Reading an antibody interface with pseudoazurin

A methionine, its flexible, sulfur-bearing side chain offered from a helix, marks this site on pseudoazurin from a Gammaproteobacteria bacterium. The binder is an antibody Fv, and residues are numbered sequentially along each chain. All structures are modelled, and every change in binding is a computer's estimate rather than a measurement.

Target: MKASFLLAITLLCSSLFAEDHFVKMVNTDANGQIMVFDPPFLKVSVGDTVTFLPTDALHNSQSISYLSPNDGDSWLGEMNEELKVEFSTEGVYVYQCAPHIALGMIGVIQVGAPSNLDEINNNLAALETMIAVNKNRAKDYLSLVN

Starting design: VH: QVQLVQSGAEVKKPGSSVKVSCKASGGSLRDSTVSWVRQAPGQGLEWMGWIVQLADKANYAQKFQGRVIITADESSNTAYMELNSLKSEDTAVYYCAKEDWIEVKDPDEPIWDITHIWGQGTMVTVSS VL: DIVLTQTPLSLPVSLGDQASISCRSSQSLVDVNGNSFLHWYLQKPGQSPKLLIYKVSYRLSGVPDRFSGSGSGTDFTLKISRVEAEDLGVYFCSQLGGGRQLTFGAGTKLELK

At the outset, heavy CDR-H2 covers target I34, M35, L103, A132 and V133. Heavy D31 hydrogen-bonds to target H100, heavy W101 rests on target M79 and P99, and light R100 lies across the methionine, target M130. Each step alters the parent sequence, meaning the best design so far.

What does heavy T33L, in CDR-H1, do to the starting design?

Prediction: Computed binding goes up. The threonine grazes target A102, whereas the leucine grazes A132, and heavy D31 gains contact with target M35. A more hydrophobic side chain may suit these alanines, though such faint contacts explain little. T33L enters the parent sequence.

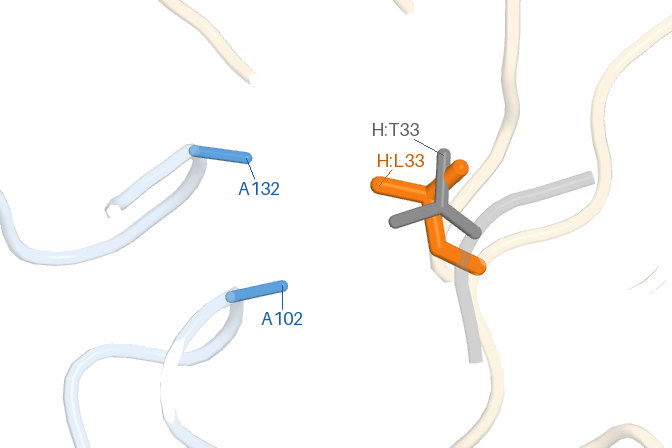
Heavy T33L near target A102 and A132, with the old side chain gray, the new one orange and the target's residues blue. Dashes in these pictures mark polar contacts in a single prediction; the text counts only contacts that most of the models share.

How do heavy L54K in CDR-H2 and light G98K in CDR-L3 fare together?

Prediction: The pair is predicted to be harmful and is dropped. Heavy K54 keeps the leucine's contact with target I34 but loses M35, and heavy D31 loses its hydrogen bond. Light 98 only skims target T129 either way. A charge may be unwelcome beside hydrophobic I34, but either lysine could be responsible.

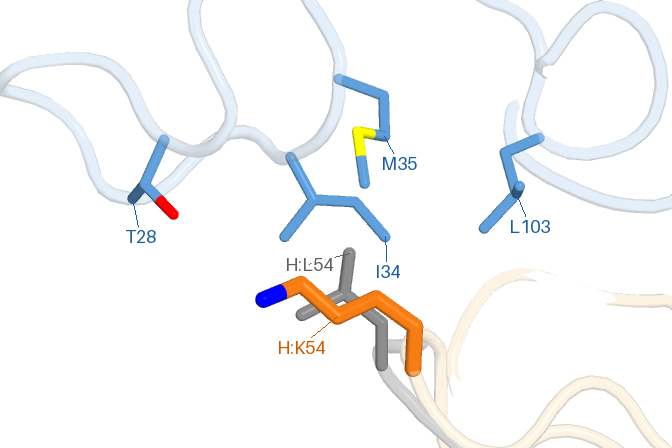
Heavy L54K with target I34 and M35.

What follows from light V32S in CDR-L1 with light G99L in CDR-L3?

Prediction: Predicted affinity is lower, so the parent sequence stands. The serine trades a faint touch on target Y66 for a hydrogen bond to N123. The leucine leans on target K135, where glycine brushed T129, I131 and A132, and heavy P107 meets target W75. These added contacts do not account for the decline.

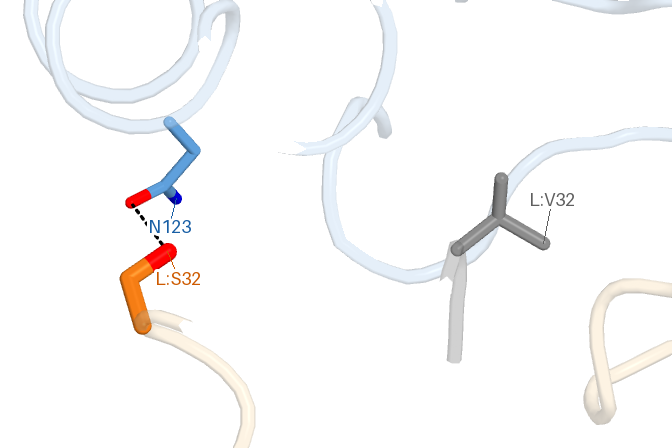
Light V32S beside target N123, with the old binder laid onto the new pose.

Suppose CDR-L3 receives light L96H and R100P?

Prediction: This design is predicted to bind more weakly and is set aside. The histidine loses the leucine's marginal contact with target M130. The proline merely grazes target T129 and A132, giving up the arginine's hold on A102 and M130, including the hydrogen bond to the M130 backbone. Uncovering the methionine is a plausible cause.

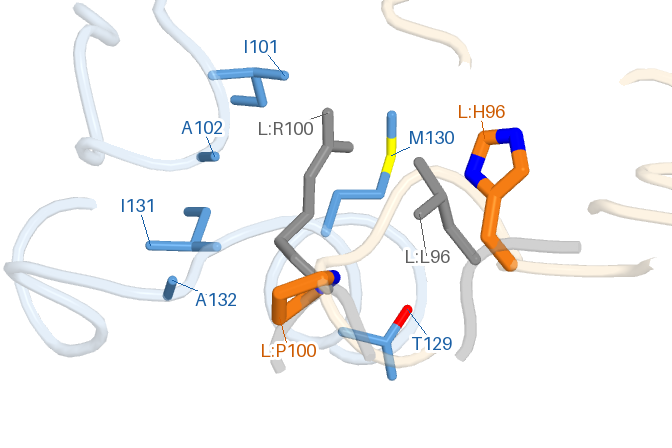
Light L96H and R100P around target A102, M130 and A132.

What about heavy D31Q in CDR-H1 with light D31E in CDR-L1?

Prediction: Computed binding is about unchanged, and neither is kept. The glutamine reproduces the aspartate's contacts with target M35 and H100, hydrogen bond included, suggesting that the charge is dispensable. Light 31 makes no lasting contact in either form, while light V30 and F37 reach target A126.

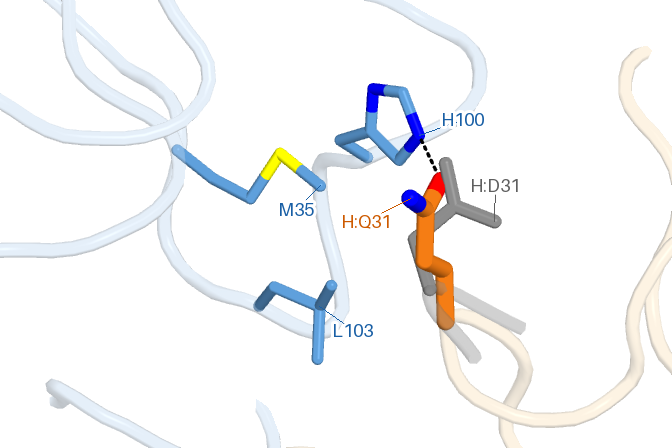
Heavy D31Q with target M35 and H100.

What is the effect of light V32I with light G98T?

Prediction: The substitutions are predicted to be harmless but bring no gain, so the parent sequence stays. The longer isoleucine settles against target Y66 and N123, where valine only skimmed Y66. The threonine loses the glycine's slight touch on target T129.

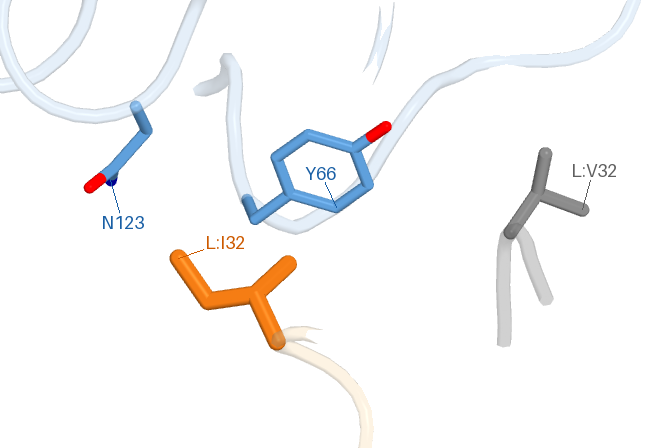
Light V32I with target Y66 and N123, the old binder laid onto the new pose.

How does the design respond to heavy V52N in CDR-H2 and heavy E99Q in CDR-H3?

Prediction: Predicted affinity is far lower, and both are discarded. The asparagine still meets target L103, but heavy K57 loses V133. Heavy Q99 grazes target P99 as well as the A102 that glutamate grazed. Burying a polar amide against leucine is probably costly, although the lost glutamate charge may also matter.

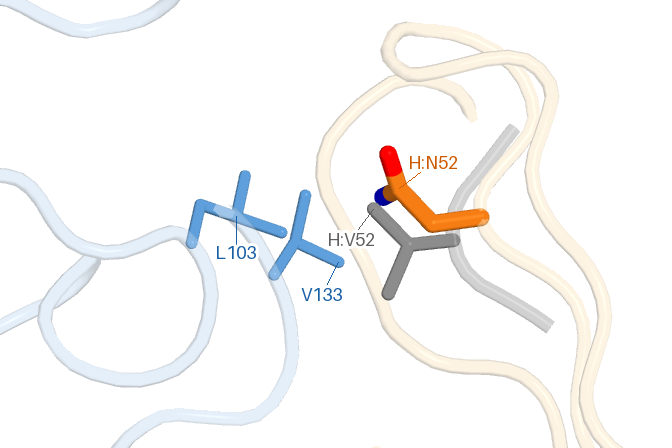
Heavy V52N with target L103 and V133.

What happens with heavy L54W alone?

Prediction: Computed binding holds about level, and the leucine stays. Tryptophan retains target I34 and M35 and extends to N27. There seems to be room for a large ring here, but no reward for it.

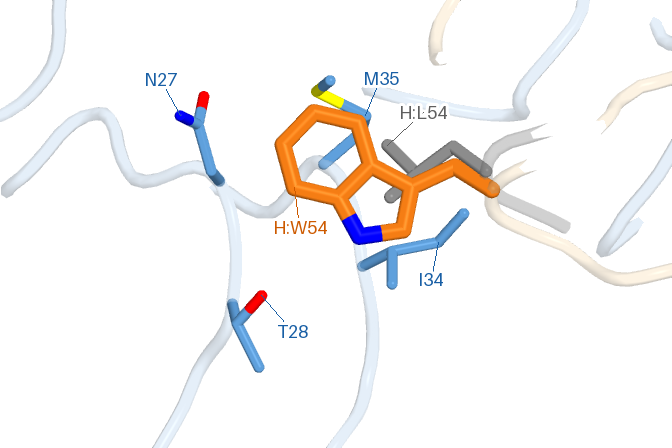
Heavy L54W among target N27, I34 and M35.

What comes of heavy W112Y in CDR-H3 with light G98D?

Prediction: The design is predicted to bind more tightly, and both join the parent sequence. The tyrosine lies against target M130, whereas the tryptophan lay against M79. The aspartate forms a salt bridge with target K135, which glycine cannot offer. Heavy K57 also swaps contact with target V133 for a hydrogen bond to the A132 backbone. Both the aromatic contact with methionine and the charge pair could contribute.

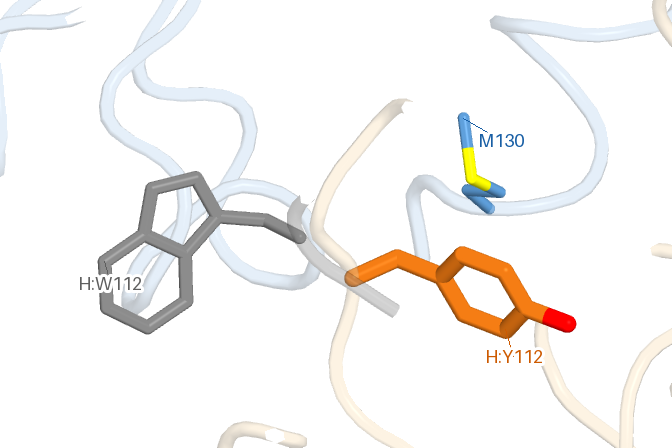
Heavy W112Y beside target M130, with the old binder laid onto the new pose.

Where do heavy A55V in CDR-H2 and light G99E lead?

Prediction: Computed binding goes down, so neither is retained. The valine meets target V133 just as alanine did. The glutamate, like glycine, only brushes target T129, I131, A132 and K135, forming no salt bridge. Light V32 loses target Y66 and light N33 loses its hydrogen bond to target S65, perhaps because added bulk shifts the light chain.

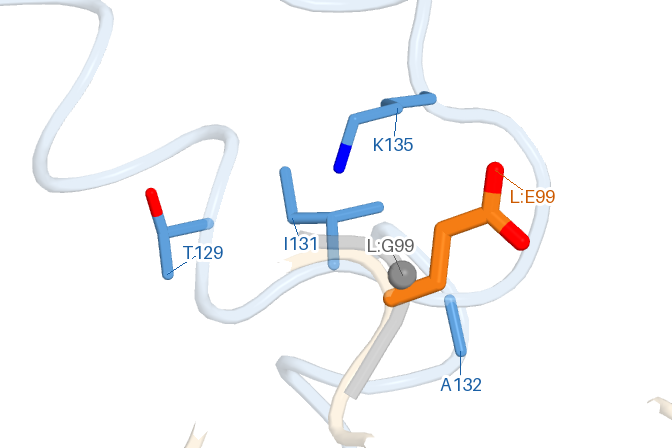
Light G99E near target T129, I131, A132 and K135.

What if heavy D113R in CDR-H3 accompanies light R100V?

Prediction: Predicted affinity is much the same, leaving the parent sequence in place. Heavy R113 keeps the aspartate's contact with target P99, adds a hydrogen bond to its backbone and reaches I101. Light V100 gives up target A102 and the backbone hydrogen bond but covers M130, I131 and A132. Light F37 and L96 gain target A126 and T129, respectively. Gains and losses may cancel.

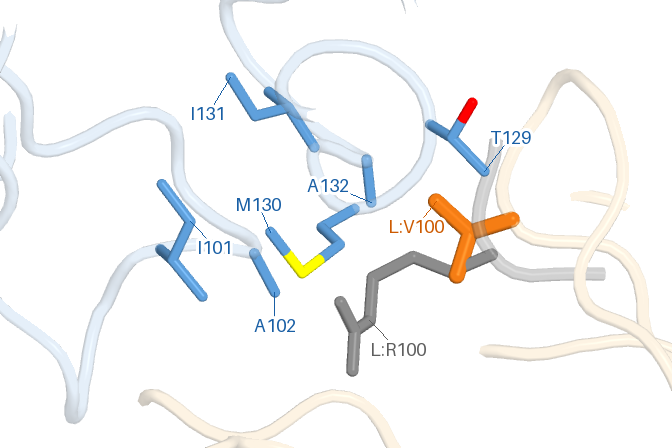
Light R100V with target M130, I131 and A132.

How do light G99R and R100L perform together?

Prediction: They are predicted to be harmful and are not adopted. The leucine covers target A102, M130, I131 and A132 without the backbone hydrogen bond. Light R99 loses even the glycine's faint contacts, and both the light D98 salt bridge and the light N33 hydrogen bond disappear. Since valine at light 100 was tolerated in another pairing, suspicion falls on a new positive charge near target K135.

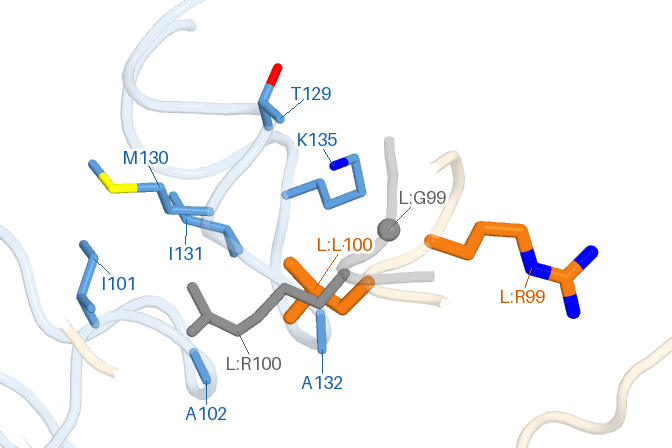
Light G99R and R100L around target T129, M130 and K135.

What results from heavy L54V with heavy E109Q in CDR-H3?

Prediction: Predicted affinity is higher, and both are carried forward. The valine keeps target I34 but releases M35, while heavy 109 skims target Q62 before and after. Heavy D31 and light N33 lose their hydrogen bonds. The contacts do not explain the gain, and neither substitution can be credited alone.

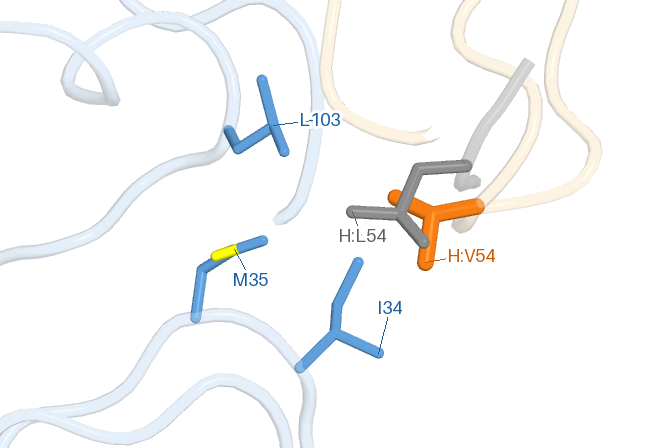
Heavy L54V with target I34 and M35.

What does light G97H do in CDR-L3?

Prediction: It is predicted to weaken binding, so glycine remains. Both residues only graze target T129, but light L96 loses target M130 and light N33 loses target Y66. The loop may need glycine's small size or backbone freedom to seat its neighbours.

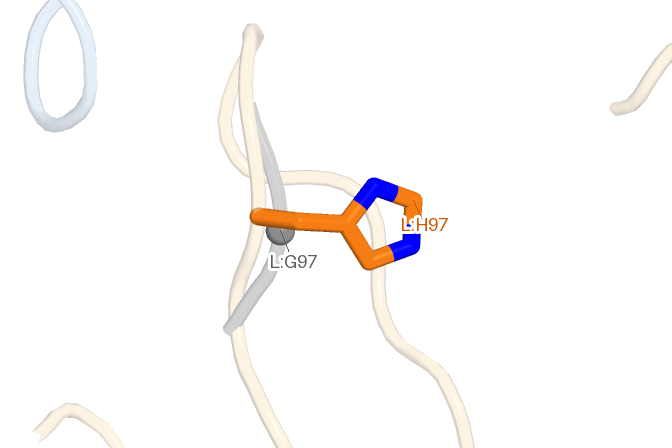
Light G97H, with no target residue close enough to be drawn.

And heavy I111V, in CDR-H3?

Prediction: Computed binding falls, and isoleucine is kept. It brushes target A98, while valine brushes Q62, Q96 and A98, and light V32 loses target N123. The missing methyl group might help shape the loop, but these contacts give no clear reason.

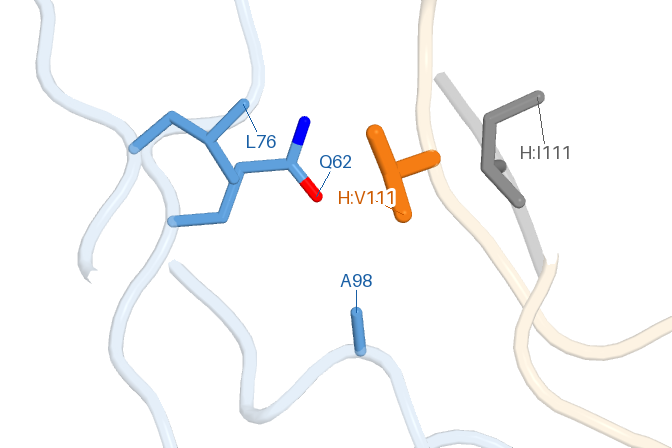
Heavy I111V near target Q62, L76 and A98.

How does light D98R compare with the parent sequence?

Prediction: It is predicted to bind much more weakly and is rejected. The salt bridge to target K135 vanishes, and close contact with T129 fades to a graze. Arginine presumably replaces attraction with repulsion. This isolated substitution supports a role for the aspartate and agrees with the earlier pair containing light G98K.

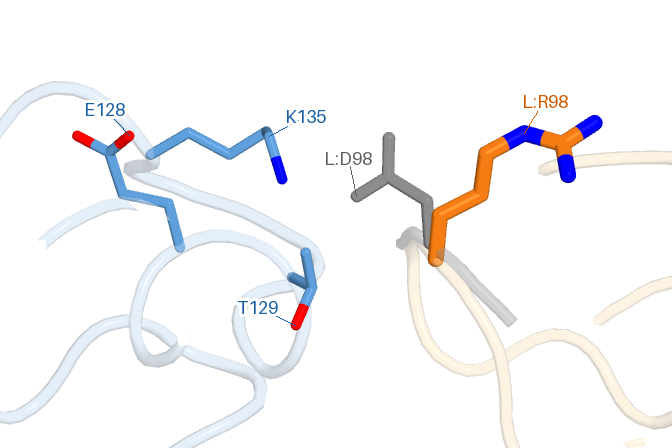
Light D98R with target E128, T129 and K135.

What is the outcome of light R100G?

Prediction: Computed binding drops sharply, so arginine stays. Glycine only skims target A132, surrendering A102, M130 and the backbone hydrogen bond, and light L96 also leaves M130. Taken with the proline, valine and leucine variants, this suggests that covering the methionine matters, perhaps more than the charge does.

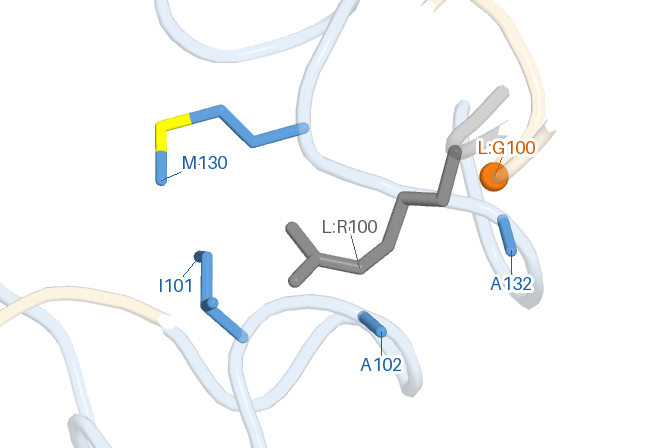
Light R100G with target A102, M130 and A132.

The best design overall carries heavy T33L, L54V, E109Q and W112Y with light G98D. Its predicted affinity is far higher than the starting design's, and its interface is modelled with confidence.

Final design: VH: QVQLVQSGAEVKKPGSSVKVSCKASGGSLRDSLVSWVRQAPGQGLEWMGWIVQVADKANYAQKFQGRVIITADESSNTAYMELNSLKSEDTAVYYCAKEDWIEVKDPDQPIYDITHIWGQGTMVTVSS VL: DIVLTQTPLSLPVSLGDQASISCRSSQSLVDVNGNSFLHWYLQKPGQSPKLLIYKVSYRLSGVPDRFSGSGSGTDFTLKISRVEAEDLGVYFCSQLGDGRQLTFGAGTKLELK

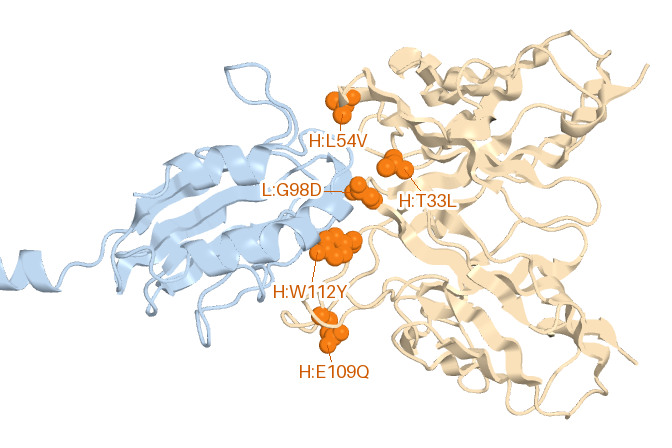
The whole final complex, with the target pale blue, the binder pale orange and the side chains that differ from the start as orange spheres.

The predictions favor surrounding target M130 with aromatic and long side chains: heavy Y112 and light F37, L96 and R100, the arginine also hydrogen-bonding to its backbone. They favor an acid at light 98 facing target K135, flanked by glycines, with light G99 making a backbone hydrogen bond to target T129. On the heavy side, they favor hydrophobic residues at 50, 52, 54 and 55 over target I34, L103, A132 and V133, with leucine at heavy 33 and isoleucine at heavy 111. Heavy W101 stays over target M79 and P99, though it was never varied.

The clearest things to avoid are a positive charge at light 98, glycine at light 100 and histidine at light 97. Polar residues at heavy 52 or 54 and bulk at light 99 also look unfavorable, but that evidence comes only from paired substitutions.